Side-chain replacements in a minibinder against a DUF424 family protein

The starting design was a 77-residue helical minibinder that lay against a DUF424 family protein from the TACK group of archaea. All structures and binding effects described here were inferred by computation, not observed.

Target sequence: MACDEASRKQGFYVKVHCANDQVLVAACDAELLGKAIRTKGGLDIYVSERFYGGSLMTPEDALEAMKSATSLNLMGNRIVNLALSSKIGHPDSVMVVGGVAHLILIHV

Starting binder: SDLIEEFERKLAKVSKNEEIVDAATEIIEKFAASKGLDPKKYVDKFAANVSILKEYGLLDKETIRSGLKSLLKSIQQ

The predicted pose of the binder on its target:
Amino acid sequence: MACDEASRKQGFYVKVHCANDQVLVAACDAELLGKAIRTKGGLDIYVSERFYGGSLMTPEDALEAMKSATSLNLMGNRIVNLALSSKIGHPDSVMVVGGVAHLILIHV
Amino acid sequence: SDLIEEFERKLAKVSKNEEIVDAATEIIEKFAASKGLDPKKYVDKFAANVSILKEYGLLDKETIRSGLKSLLKSIQQ
Repeated sequence: MACDEASRKQGFYVKVHCANDQVLVAACDAELLGKAIRTKGGLDIYVSERFYGGSLMTPEDALEAMKSATSLNLMGNRIVNLALSSKIGHPDSVMVVGGVAHLILIHV
Repeated sequence: SDLIEEFERKLAKVSKNEEIVDAATEIIEKFAASKGLDPKKYVDKFAANVSILKEYGLLDKETIRSGLKSLLKSIQQ
């Protein structure tokens, strides 16, 4: 078993975006990066490498980054479950597109 | 929930992302004012997030709606 494959299935890509005093953390399940998600309408949603493609992080490091952000854009069932289990966001705010959870959160 | 209904009614009349952002901004201003809060503070937070999404081609009706709902919920708390 290759270590790289296990790390991708357990890890997350995390990219930090800054504008003024806002810090947006964009994170996705590592296995989703660069992939298209098919929707019920037949349109694909692309998990953008430009937007999500940052550092590959462990769950612990990804969680720390999420807690430090002023806003979040999370793509994937694993990263969204990690956030919710740590009391970040609410289940009512989760969108599911093509079987994939997507959570957008702006903290005030 | 009256504010989200108002937003959805405004959406029925528009299709361009700029118009959708403007509708969301009006809702944020109205809600902040109704709470006795400075509307500029919350509008600026929303605008910064919109600017980031726009740069990456990710601004659309769904991401705007999700951001608005999240921000309004955060203000209520």

Binder helices 3 and 4 formed most of the interface. On helix 3, Ile52 rested on target strand residues His17, Ala19 and Leu24, while Leu53 and Tyr56 met target Phe51. Helix 4 ran along target Met95 and Ile104 to Ile106, and both helices touched the target's terminal Val108. This design was the first template, meaning the best design so far.

1. L53F+G67A was favored by the calculation and became the template. Binder Leu53 had touched only target Phe51, whereas the phenylalanine also reached Leu24, plausibly covering that hydrophobic patch better. Binder Ala67, like the glycine, only grazed the target, although neither replacement was tested alone.

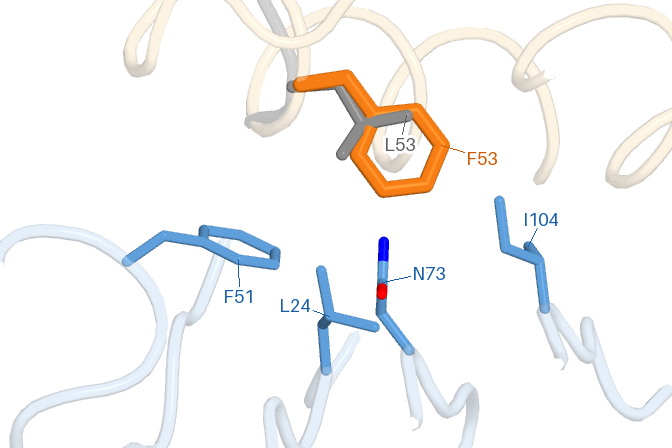
L53F, with the old side chain gray, the new one orange, and target Leu24, Phe51, Asn73 and Ile104 blue. In every panel, a dashed line is a polar contact in that particular model; a bond that most other predictions lack is treated as absent in the text.

2. N49F+A67L+L71Y gave a large predicted loss and was dropped. Binder Asn49 had hydrogen-bonded to target Gln22 and Ser71, and all three positions lay near target Ile106. No reliable complex emerged, so crowding by three larger side chains is only a possible explanation.

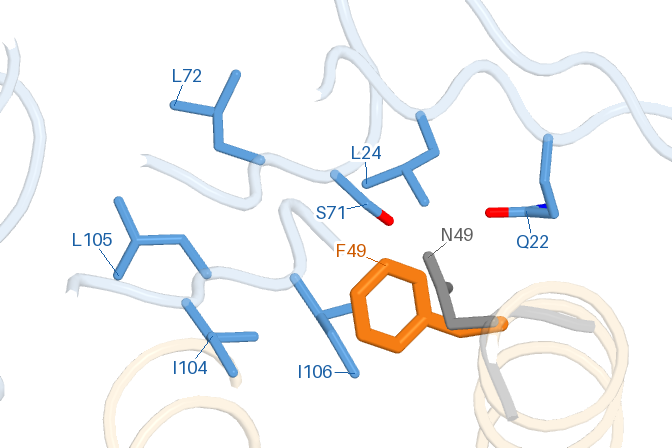
N49F amid target Gln22, Leu24, Ser71 and Ile106.

3. K41R+E62Q+K73V brought a predicted gain and was carried forward. Binder Arg41 picked up target Val108. Where the glutamate had only brushed target Met95, Gln62 lay against target Ile45 and Val97 and hydrogen-bonded to His102. Binder Val73 kept target His90 and added Asp92 and Ser93. The broader footprint probably helped, with a neutral amide perhaps suiting nonpolar neighbors better than a carboxylate.

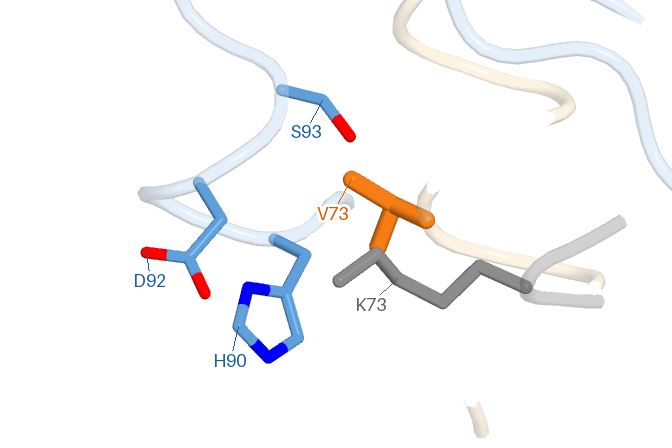
K73V beside target His90, Asp92 and Ser93.

4. N17P+Y56E left the prediction about level, and the template stood. Binder position 17, on helix 2, stayed off the interface. Glu56 traded the tyrosine's hydrogen bond to target His17 for a salt bridge and a backbone hydrogen bond with Arg50, changes that may have offset each other.

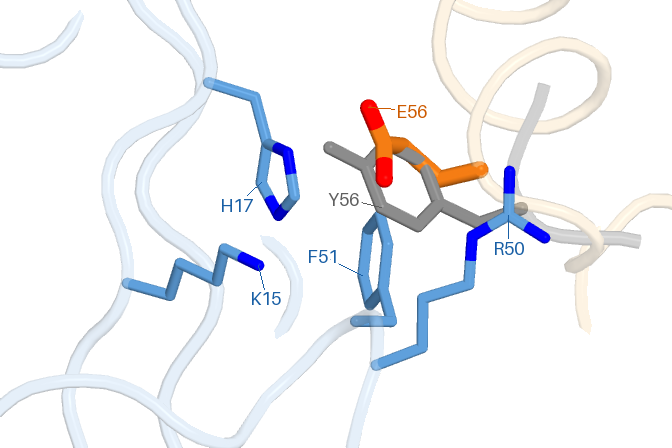
Y56E near target His17, Arg50 and Phe51.

5. I52V+E55L+Y56D+V73A was strongly disfavored and was set aside. The binder could not be placed with confidence. Shortening its Ile52, Tyr56 and Val73 together may have removed too much packing around target His17 and His90.

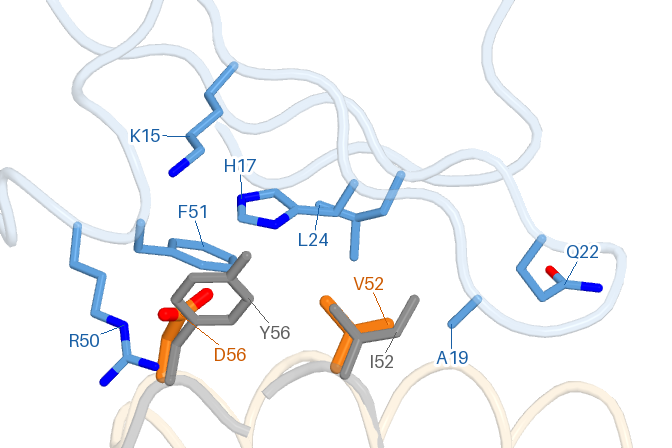
I52V and Y56D with target His17, Ala19, Leu24, Arg50 and Phe51.

6. E55S+Y56A+L58V+S66A made little predicted difference and was not kept. Binder Ala56 retained only target Phe51, which Val58 also still touched. Ala66 lost the serine's bond to target His102, while the Ser55 backbone gained one to target Arg50. The tyrosine ring appeared dispensable in this combination.

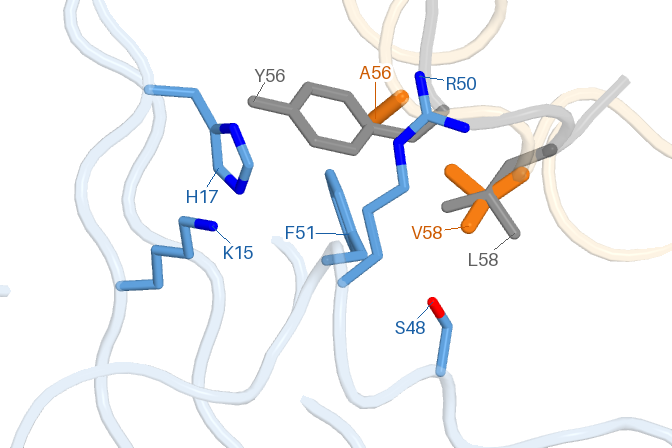
Y56A and L58V near target His17, Arg50 and Phe51.

7. Y42W+N49S+L58V+L71F produced a large predicted loss, leaving the template unchanged. Binder Ser49 lacked the asparagine's bonds to target Gln22 and Ser71, and the bulkier Trp42 and Phe71 lost hold of target Val108 and Ile106, respectively. Since L58V had been tolerated in trial 6, the other three were the likelier causes.

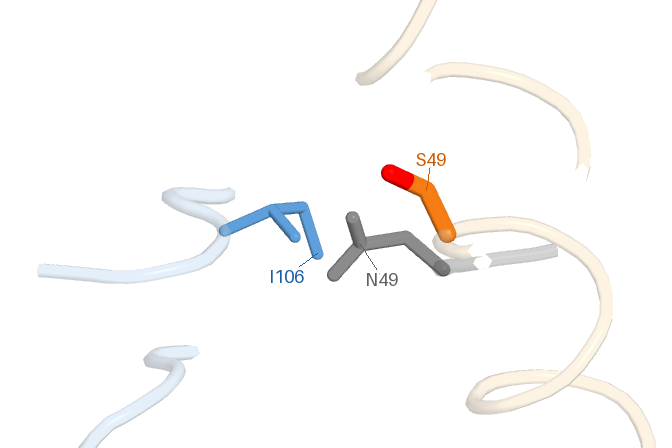
N49S beside target Ile106, with the old binder superimposed on the new pose.

8. Y42F+K45W was heavily disfavored and was discarded. Both binder positions had rested on target Val108. Afterward Phe42 had no lasting contact, Trp45 lay on target His107 instead, and binder Arg41 also left Val108. Loosening this cluster around the target's terminus may explain the result.

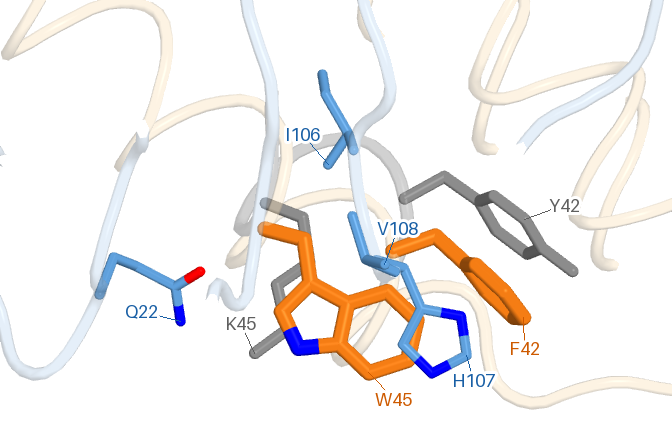
K45W and Y42F near target Gln22, His107 and Val108.

9. I52D+Y56D+S66H+L71I led to a large predicted loss and was rejected. There was no dependable pose to inspect. Aspartate at binder position 52 would bring a charge against target Ala19 and Leu24, which is usually costly, but the other replacements may have contributed.

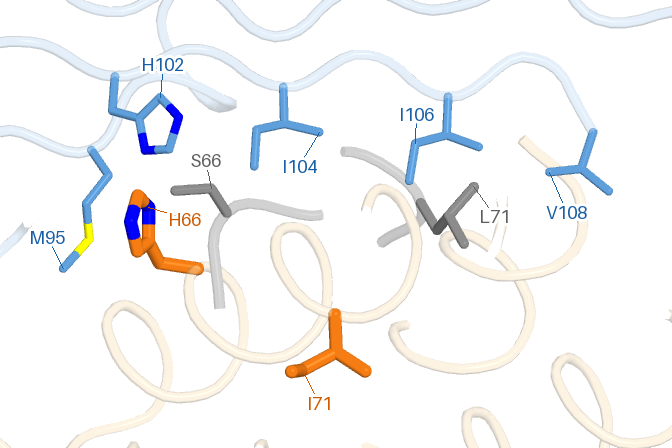
S66H and L71I with target Met95, His102, Ile104 and Ile106.

10. Y56F+Q62H was roughly neutral in the calculation, so the template stayed. Binder Phe56 kept the tyrosine's packing without its hydrogen bond to target His17, again suggesting that the bond mattered little. Binder His62 preserved the glutamine's contacts with target Ile45, Val97 and His102, including the hydrogen bond.

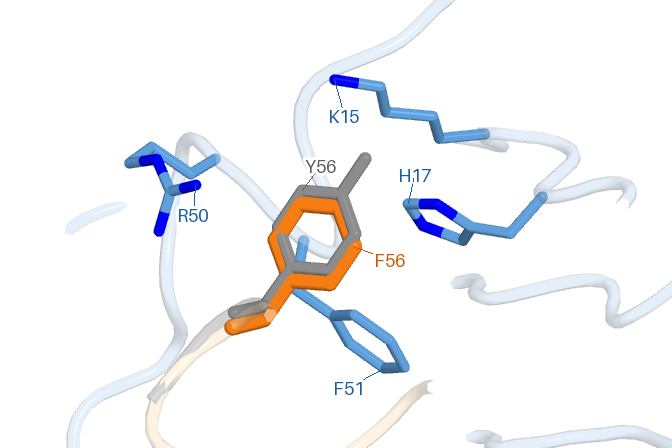
Y56F beside target His17, Arg50 and Phe51.

11. S51M+Q62A+A67I+L71I was strongly disfavored and went no further. Binder Met51 lost the serine's hydrogen bond to target Asn20, and Ala62 gave up target Ile45, Val97 and His102. Binder position 67 shifted from target Ile104 to Ile106, which binder Ile71 still touched. The lost polar anchors offer one explanation.

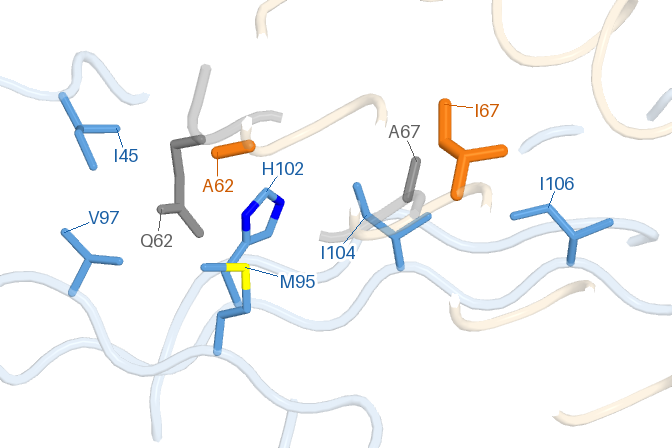
Q62A and A67I among target Ile45, Val97, His102, Ile104 and Ile106.

12. N49V+E55K+S66G+L68V yielded a predicted gain and became the template. Binder Val49 stayed against target Gln22 and Ile106 without the asparagine's hydrogen bonds, and Gly66 gave up the bond to target His102. Binder Lys55 hardly met the target, and Val68 made no steady contact. Elsewhere, binder Ile52, Gln62 and Ser70 gained packing on target Gln22, Met95 and Leu105, respectively. The compact side chains may have let the helices settle better.

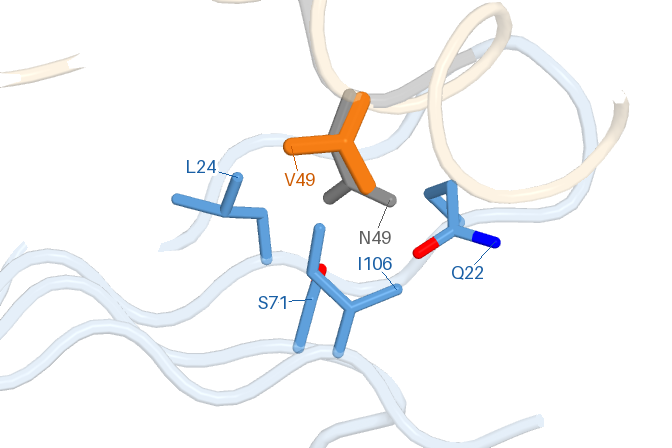
N49V with target Gln22, Leu24, Ser71 and Ile106.

13. F53L+Q62R+L71I was disfavored and was not adopted. Binder Leu53 lost the ring's packing on target Leu24, Phe51 and Ile104. Arg62 held target Ile45 and His102 but not Met95 or Val97, while binder Ile71 kept the leucine's contact. This agreed with trial 1 in suggesting a benefit from the ring.

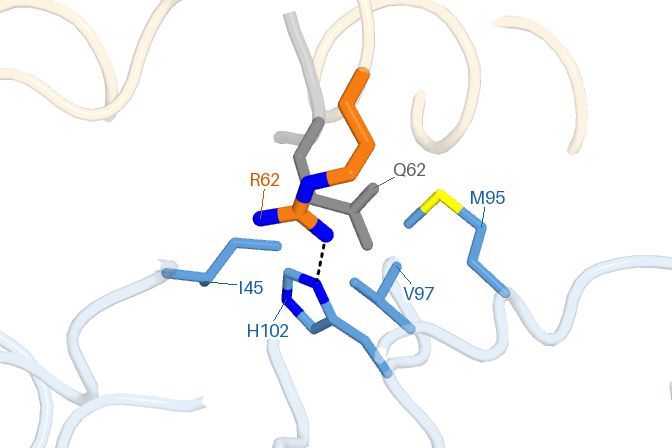
Q62R among target Ile45, Met95, Val97 and His102.

14. V49G+L58H+G66Q came out as a large predicted loss and was dropped. Binder Gln66 made new hydrogen bonds to target His102, but Gly49 only skimmed target Gln22 and Ile106, and binder His58 and Phe53 both came away from target Phe51. The lost packing probably outweighed the new bonds, and glycine may also have weakened helix 3.

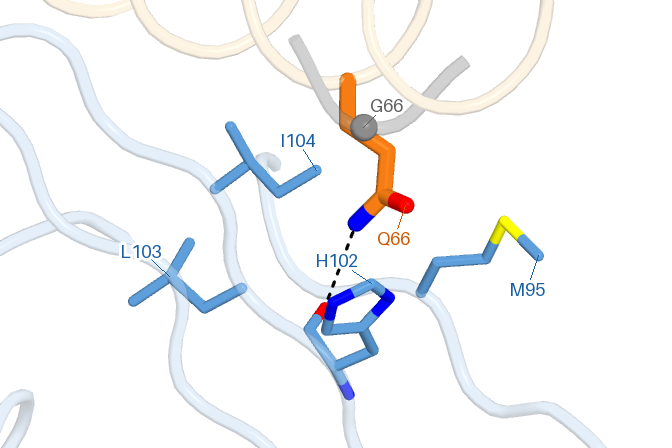
G66Q beside target Met95, His102 and Ile104.

15. R41F+I52Y was sharply disfavored, and the template was retained. Binder Phe41 still touched target Val108, and Tyr52 added hydrogen bonds to the target backbone at His17, Ala19 and Gln22. However, binder Phe53 lost target Leu24 and Phe51, suggesting that the larger tyrosine displaced its neighbor.

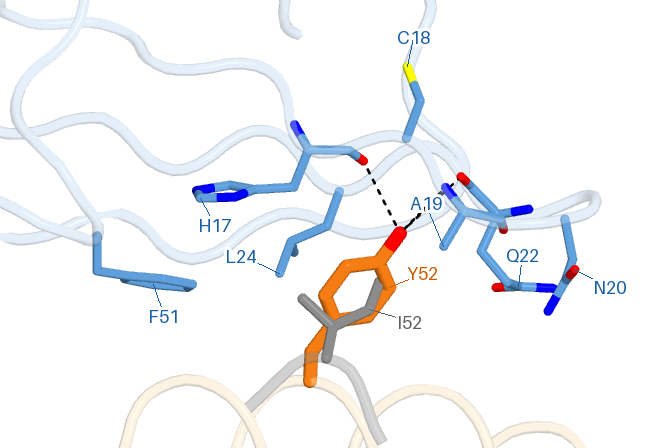
I52Y with target His17, Ala19, Gln22, Leu24 and Phe51.

16. K45V+R65F+K69D showed a large predicted loss and was not kept. Binder Val45 and Phe65 still met target Val108 and Met95, respectively. Asp69 swapped packing on target Ser93 and Met95 for a hydrogen bond to Ser93, and some packing on target Gln22 and Ile45 disappeared. These modest shifts hardly explain the size of the loss. Removing three positive charges and adding a negative one near target Asp92 may have mattered.

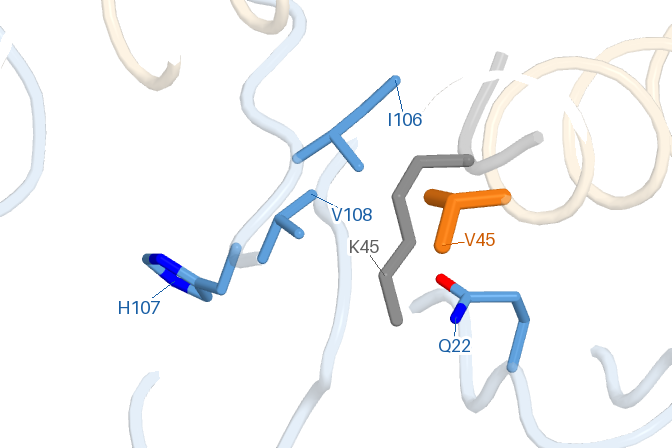
K45V near target Gln22, His107 and Val108.

17. V49I+F53L+L71I+S74D was strongly disfavored and was discarded. Binder Ile49 exchanged target Gln22 for Ser71, Leu53 kept only target Phe51, and Ile71 remained on target Ile106. Binder Asp74 pressed on target Val108, possibly near the terminal carboxylate. Thinner hydrophobic packing and charge repulsion were both plausible causes.

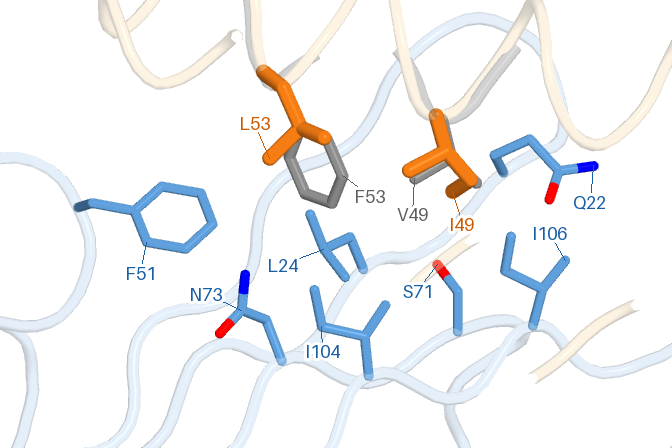
V49I and F53L among target Gln22, Leu24, Phe51, Ser71 and Ile106.

The best design overall came from trial 12 and combined the replacements of trials 1, 3 and 12. It showed a large predicted gain over the start, with a confidently modelled interface.

Final binder: SDLIEEFERKLAKVSKNEEIVDAATEIIEKFAASKGLDPKRYVDKFAAVVSIFKKYGLLDKQTIRGAVKSLLVSIQQ

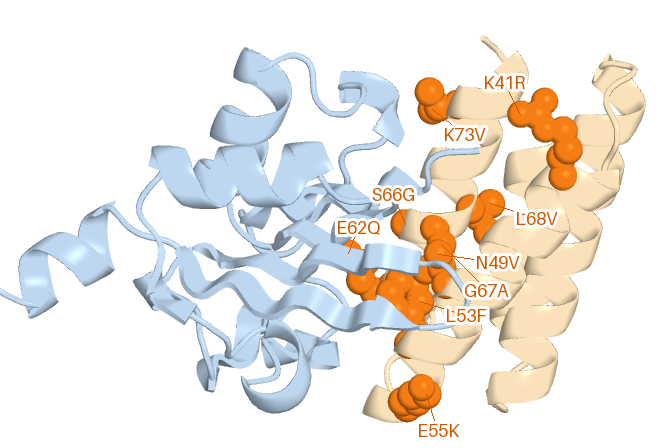
The final complex, with the target pale blue, the binder pale orange, and side chains that differ from the start as orange spheres.

For this target, the predictions favor a closely fitted hydrophobic center on binder helix 3: valine at 49 against target Gln22 and Ile106, isoleucine at 52 over target Ala19 and Leu24, and phenylalanine at 53 spanning target Leu24, Phe51 and Ile104. Around it, they favor glutamine or histidine at 62 to bond with target His102, serine at 51 for target Asn20, an aliphatic residue at 58, and small side chains at 66 and 67. They also favor keeping binder Arg41, Tyr42 and Lys45 around target Val108, and binder Leu71 on target Ile106. Binder positions 55 and 56 appear more forgiving.

The calculation disfavored combinations that put charge or extra bulk at binder position 52, enlarged 67 beyond alanine, disturbed the cluster at the target's terminus, or added aspartate at 69 or 74. Extra hydrogen bonds did not rescue designs that lost central packing. Because every trial changed several residues, each preference for a single position remains an inference.